Redesigning a minibinder for a Vibrio CENP-V/GFA domain protein

The target is a CENP-V/GFA domain-containing protein from Vibrio.

Target sequence: MANTGKCLCGNVSLTVESVTGEVLACHCQSCRRWASGAFMPFNAGESIALDGVDSIKIHQSSDHGERAFCSNCGSSLYFFYKPDSTYMVSTGLFEDTSSFSLTKQIFTEEKPSFYELS

Starting binder sequence: NNKIERLIEILERYAKDISDKEVKKIIKEVIKLFEKGSSSEEVIKVLKKNIRKLKRKMKKSSDSKEILILRSIINLKKFLIKLIEKAQ

This is the structural model for those sequences.
Amino acid sequence: MANTGKCLCGNVSLTVESVTGEVLACHCQSCRRWASGAFMPFNAGESIALDGVDSIKIHQSSDHGERAFCSNCGSSLYFFYKPDSTYMVSTGLFEDTSSFSLTKQIFTEEKPSFYELS
Amino acid sequence: NNKIERLIEILERYAKDISDKEVKKIIKEVIKLFEKGSSSEEVIKVLKKNIRKLKRKMKKSSDSKEILILRSIINLKKFLIKLIEKAQ
Repeated sequence: MANTGKCLCGNVSLTVESVTGEVLACHCQSCRRWASGAFMPFNAGESIALDGVDSIKIHQSSDHGERAFCSNCGSSLYFFYKPDSTYMVSTGLFEDTSSFSLTKQIFTEEKPSFYELS
Repeated sequence: NNKIERLIEILERYAKDISDKEVKKIIKEVIKLFEKGSSSEEVIKVLKKNIRKLKRKMKKSSDSKEILILRSIINLKKFLIKLIEKAQ
């Protein structure tokens, strides 16, 4: 599958049917604590396929949001928005990033001044 | 036909790279249905029926690990439906 990403240790892989290539950068403090920088996912909708679920741990980030990560290596996997079952998948899981384009930045009022994304 | 044979080929390639035995089993069961002559529509119907049963089970669960597993299986079956629809 051309659209498969893996965590750092390889225990978890995540496959998506299609990728729009539109990447979002979230600058909120929760995302920065989690990702050590902006969290930069793409919207995979509902249809993702996981391999290695035994190595996935979930942090209930809020009533509506879950942050999934690899229990072995700590890699951020996705943010899951419960109300519409949307998977915001970490672009960092994917080796081939040639189709990815940063198209949106959110919570820019929370962005620290030491970095810029153009 | 050629579309079904190509779909089986894609599914076999995907299953080859899977380490999780339950995920691999689900993919192989779909391949088997096609090999026995099921149409894409019939396989999609089976997958959708399975999804409904899993969703009901997930709603009754209070175990977060069980919910994660059930959700992952539901999502795998949704992924397979989209692959089948795209191949038509």

Every structure and binding outcome here comes from computation, and nothing has been measured.

The first mutation is I18→M, in a binder loop where isoleucine rests against target D51. If we introduce it, the prediction is much tighter binding, and this variant becomes the template, the design that receives further mutations. Methionine still lies against D51. Elsewhere, binder L76 gains a backbone hydrogen bond to target I48 and packing with A49, and binder K78 settles against target E46. Binder K82 loses its hydrogen bond to target S47, and binder L83 leaves target M1. The flexible, unbranched methionine may let helix 4 seat differently.

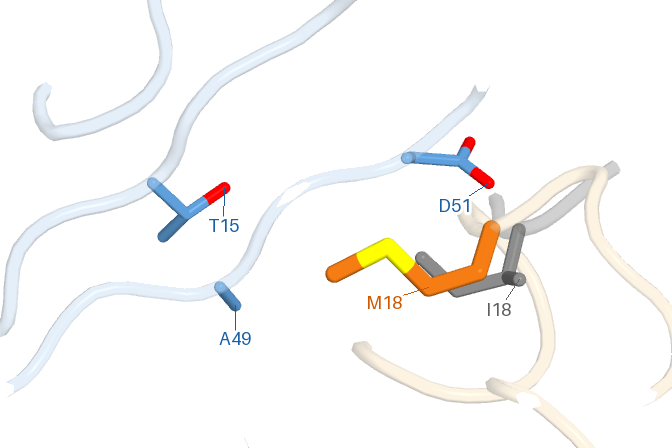
I18→M near target T15, A49 and D51, with the old side chain gray, the new one orange and target residues blue. Dashes in these pictures mark polar contacts in a single prediction; the discussion ignores those that don't recur across predictions.

Next comes Y14→H + S19→R + S61→E + K82→A. In the binder, Y14 of helix 1 contacts target M1 and T15, loop residue S19 hydrogen-bonds to target D51, loop residue S61 has no lasting partner, and K82 of helix 4 leans on target E17. If this variant is tested, it should come out ahead of the template, so all four mutations carry forward. R19 keeps the backbone bond to D51 and trades the serine's side-chain bond for bonds to the target backbone at G10 and N11. H14 just grazes T15, E61 stays free, and A82 still meets E17. Arginine's reach may help, but no mutation can be credited alone.

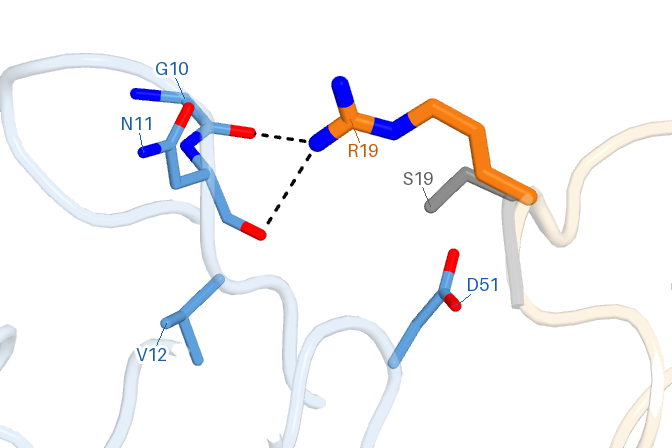
S19→R with target G10, N11, V12 and D51.

Binder V23, in helix 2, brushes target L50. Introduced into the binder, V23→L gives a predicted affinity that is severely compromised, and it is dropped. Leucine touches L50 just as lightly. Binder R19 gains a salt bridge to target D51, but binder N75 and L76 lose their hydrogen bonds to the target backbone at E46 and I48. The extra bulk may shift helix 4.

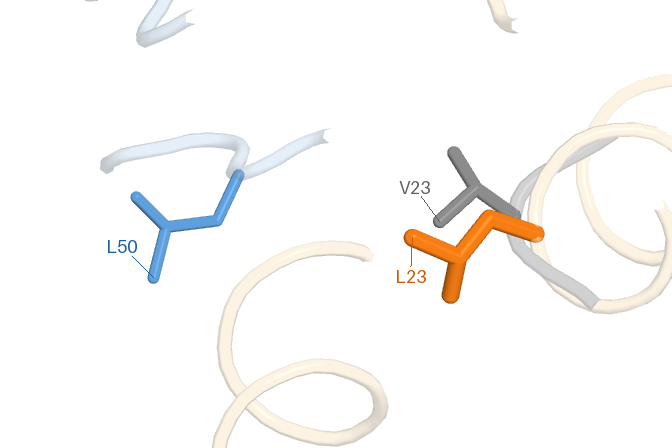
V23→L beside target L50.

D17→N alters a helix 1 residue that skims target D51. With this mutation we expect steady binding, and the template stays. Asparagine makes only glancing contact with target M1 and D51, so this charge seems to matter little.

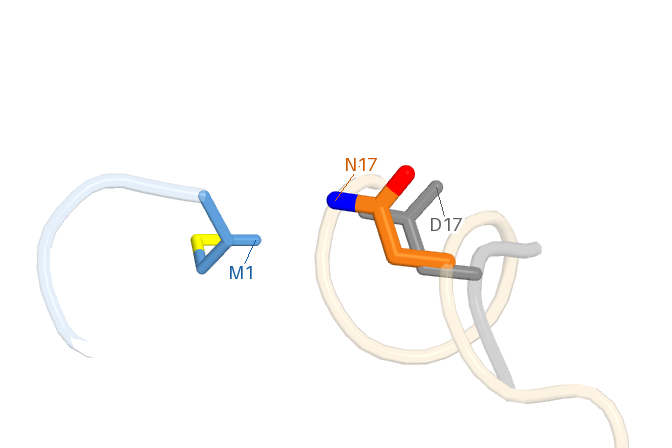
D17→N beside target M1.

Binder K86, in helix 4, forms a salt bridge with target E17. If K86→R is tested, it should come out level with the template, which keeps its lysine. Arginine preserves the bridge and adds packing against E17, suggesting that either positive side chain serves.

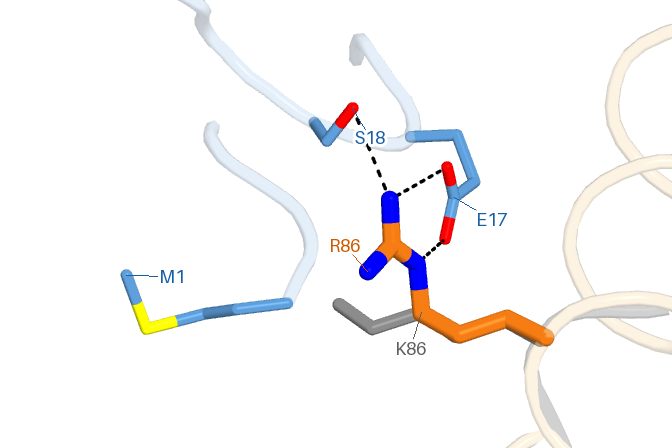
K86→R with target M1, E17 and S18.

In M18→F + D20→E + L76→Q + K78→A, the two loop positions start out contacting target D51, M18 by packing and D20 by a backbone hydrogen bond. In helix 4, L76 engages target I48 and A49, and K78 pairs with target E46. The computed affinity is badly compromised, and the set is discarded. The binder can no longer be placed reliably. Losing a salt bridge and a hydrophobic side chain could contribute, but the effects cannot be separated.

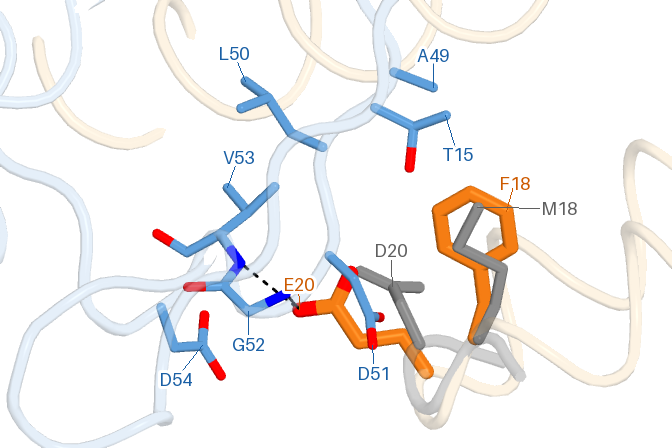
D20→E and M18→F near target T15 and A49 through D54.

R19→A + D20→Y + A82→V + K86→E changes two loop residues that bond to target G10, N11 or D51, and two helix 4 residues that meet target E17. We expect far looser binding, and the template stands. No dependable binding arrangement emerges. Binder E86 would plausibly repel target E17, and alanine lacks arginine's hydrogen-bonding groups, though neither change is tested alone.

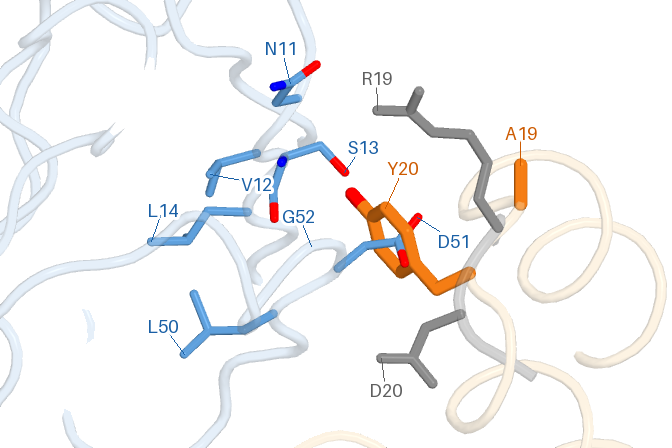
D20→Y and R19→A, overlaid on the template's pose, near target N11 through L14 and L50 through G52.

Binder K65, in helix 4, lightly touches target D54. If tested, K65→Q should finish even with the template, and it is not adopted. Glutamine grazes target V53, D54 and I56, contacts probably too faint to matter.

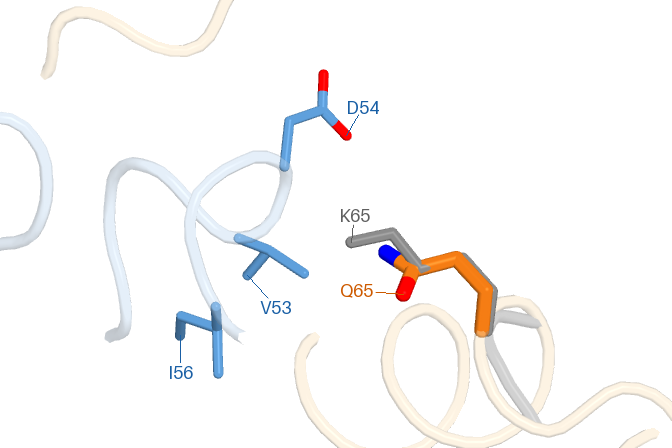
K65→Q with target V53, D54 and I56.

Binder F34 sits in helix 2 without a stable target contact. F34→V gives a modelled affinity that is conserved, and the template is unchanged. Valine also stays clear of the target, which likely explains the tolerance.

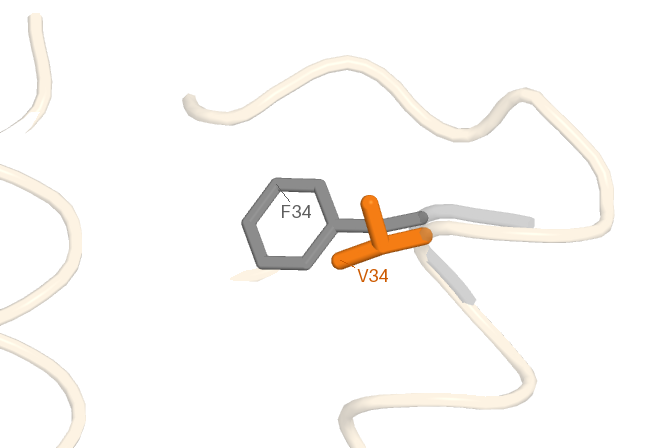
F34→V, with no target residue near enough to draw.

L68→M + I69→L + L76→P + L83→F falls entirely in helix 4. Binder L68 nestles against target V53, I56 and I58, while I69 brushes target V53, L76 engages target I48 and A49, and L83 lies on target E17. If we introduce these mutations, much looser binding is predicted, and none is kept. The binder's placement becomes uncertain. Proline is a natural suspect because it distorts helices and cannot donate a backbone hydrogen bond, but the other mutations may share the blame.

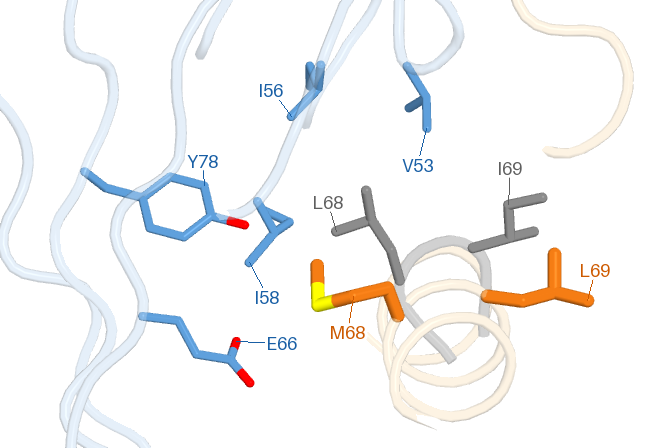
L68→M and I69→L with target V53, I56, I58, E66 and Y78.

Binder D20 makes its backbone hydrogen bond to target D51 while holding a negative charge close to that acidic residue. If D20→L is tested, it should fall far behind the template, so aspartate stays. No trustworthy complex is predicted. Removing the repulsion might seem helpful, but aspartate may support the loop's shape in a way that leucine cannot.

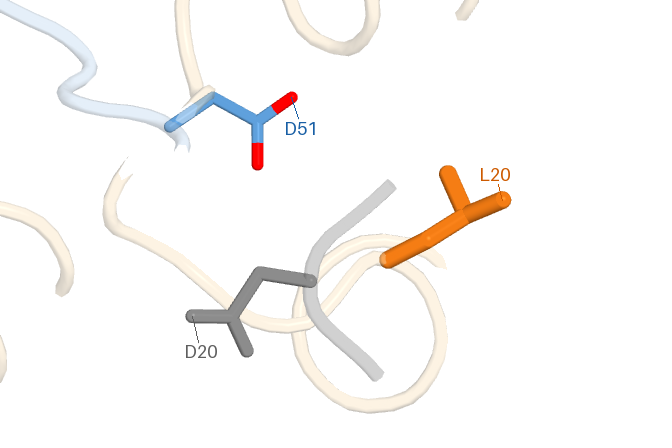
D20→L, overlaid on the template's pose, beside target D51.

K65→P + I69→L + K78→H + F79→Y returns to helix 4. Binder K65 and I69 skim target D54 and V53 respectively, K78 pairs with target E46, and F79 covers target T15 through E17 and S47 through A49. The predicted affinity is greatly compromised, and the template is retained. Y79 covers the same patch, but P65 and L69 lose touch with the target, and H78 lies against E46 and S47 without a salt bridge. Binder N75 also loses its bond to the E46 backbone, although binder R19 and D20 gain links to target D51 and G52. The weakened hold on E46, the proline or the added hydroxyl could each be costly.

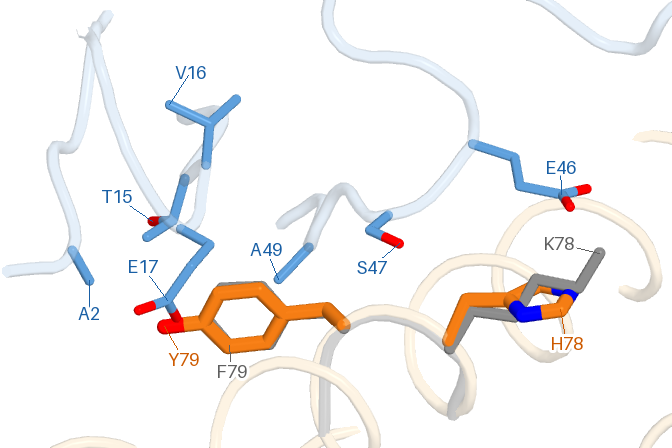
F79→Y and K78→H with target T15, V16, E17, E46, S47 and A49.

D20→Y, now alone, replaces the loop aspartate whose backbone bonds to target D51. With it we expect looser binding, and it is set aside. Tyrosine keeps that bond, rests against target D51 and G52, and hydrogen-bonds to the backbone of target N11. These added contacts do not explain the loss, which again suggests that the loop itself prefers aspartate.

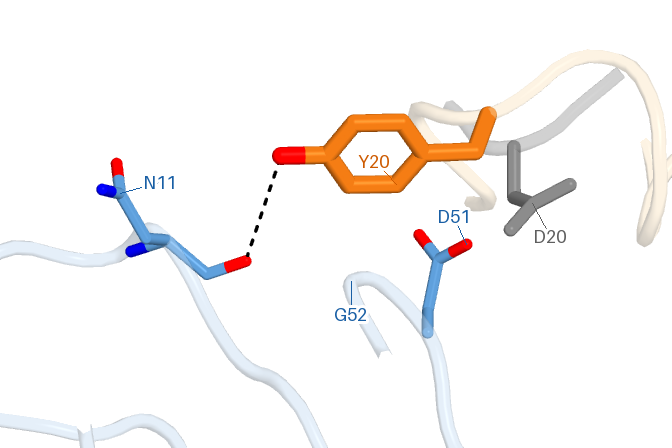
D20→Y with target N11, D51 and G52.

Binder I73 lies in helix 4 but has no persistent target partner. If I73→K is tested, it should come out level with the template, which stays as it is. Lysine finds no partner either, so its charge probably has little effect on the interface.

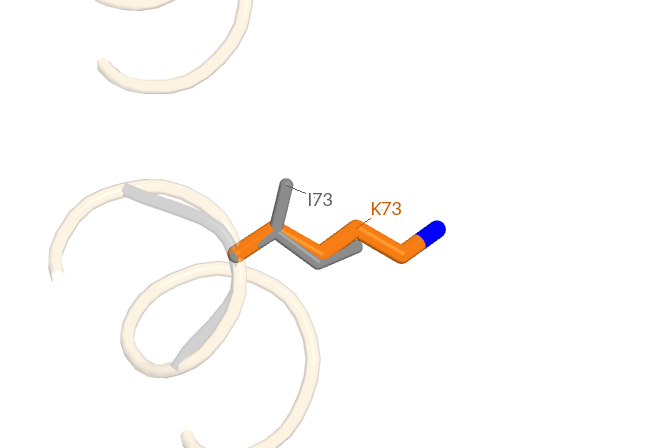
I73→K, with no target residue within drawing distance.

Binder I69, in helix 4, only just reaches target V53. Introducing I69→Y leaves the computed affinity conserved, and isoleucine is retained. The larger ring touches V53 no more firmly, consistent with a position at the rim of the interface.

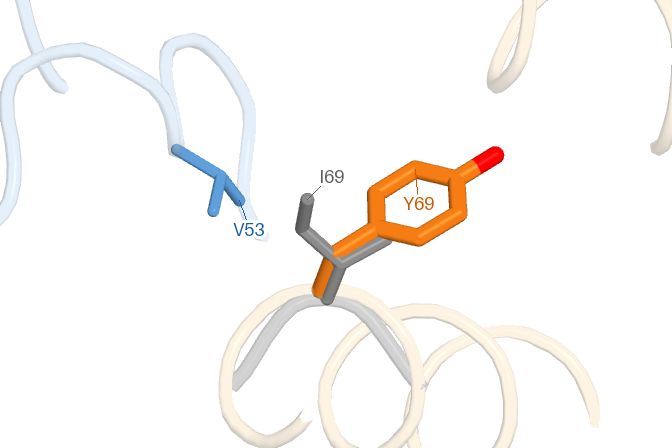
I69→Y beside target V53.

M18→I + R19→S + E61→S + A82→K restores the starting sequence apart from H14. In the template, M18 and R19 contact target D51, R19 also reaches target G10 and N11, E61 is free, and A82 meets target E17. The prediction is much looser binding, and the reversions are rejected. With no reliable placement, there are no new contacts to inspect. H14 alone apparently cannot sustain the earlier gains.

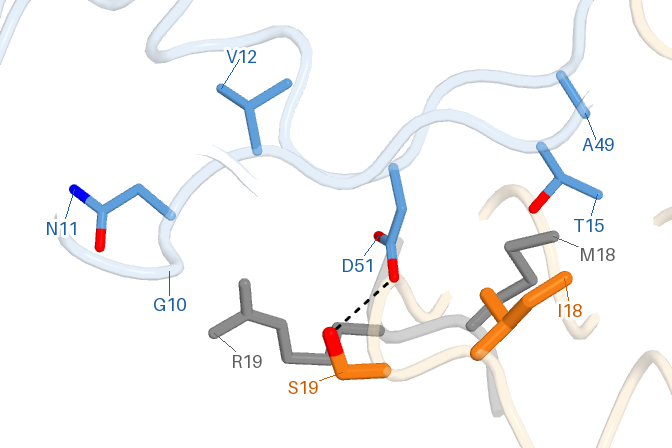
R19→S and M18→I with target G10, N11, V12, T15, A49 and D51.

Binder L83, in helix 4, rests against target E17. If L83→K is tested, it should trail the template, so leucine remains. Lysine keeps the packing and adds a salt bridge to E17, so the contacts do not account for the decline. Binder K86 already pairs with E17, and a second lysine may not repay the loss of a hydrophobic side chain.

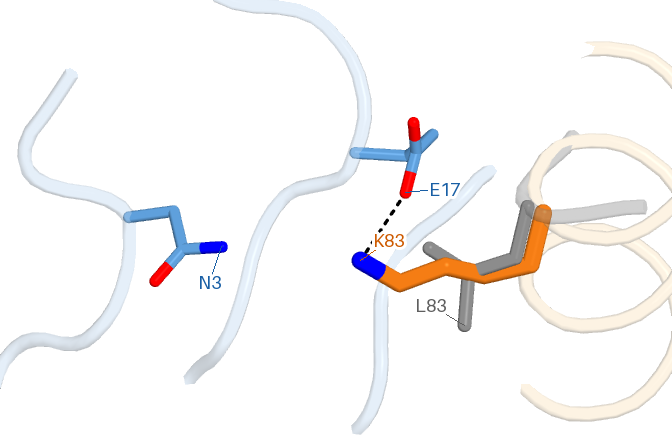
L83→K with target N3 and E17.

The best design overall is the second variant, which carries Y14→H + I18→M + S19→R + S61→E + K82→A and is predicted to bind far better than the start.

Final binder sequence: NNKIERLIEILERHAKDMRDKEVKKIIKEVIKLFEKGSSSEEVIKVLKKNIRKLKRKMKKESDSKEILILRSIINLKKFLIALIEKAQ

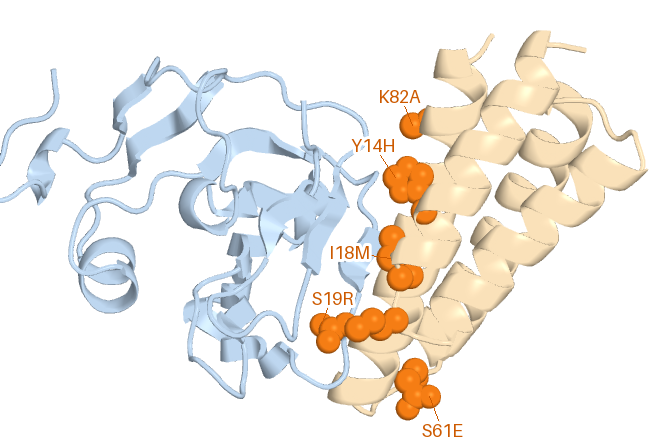
The final complex, with the target pale blue, the binder pale orange and side chains that differ from the start as orange spheres.

The predictions favor a binder that holds this target with one loop and one helix. In the loop beside target D51, they favor methionine at 18, the only gain traced to a single mutation, and aspartate at 20 despite the neighboring like charge. Arginine at 19, which reaches the target backbone at G10 and N11, is supported as part of a group.

Along binder helix 4, the favored models place hydrophobic L68 against target V53, I56 and I58, L76 against target A49, and aromatic F79 across target T15 through E17 and S47 through A49. Polar N75 bonds to target E46 and Y87, while positive R71, K78 and K86 pair with target E66, E46 and E17. Most of these roles are read from contacts and were not tested singly, though arginine does equally well at 86.

The predictions disfavor leucine or tyrosine at binder position 20, leucine at 23, lysine at 83 and, less certainly, proline in helix 4. The single mutations at 17, 34, 65, 69 and 73 make little difference. Overall, they favor preserving the loop and the seating of helix 4 over simply adding contacts.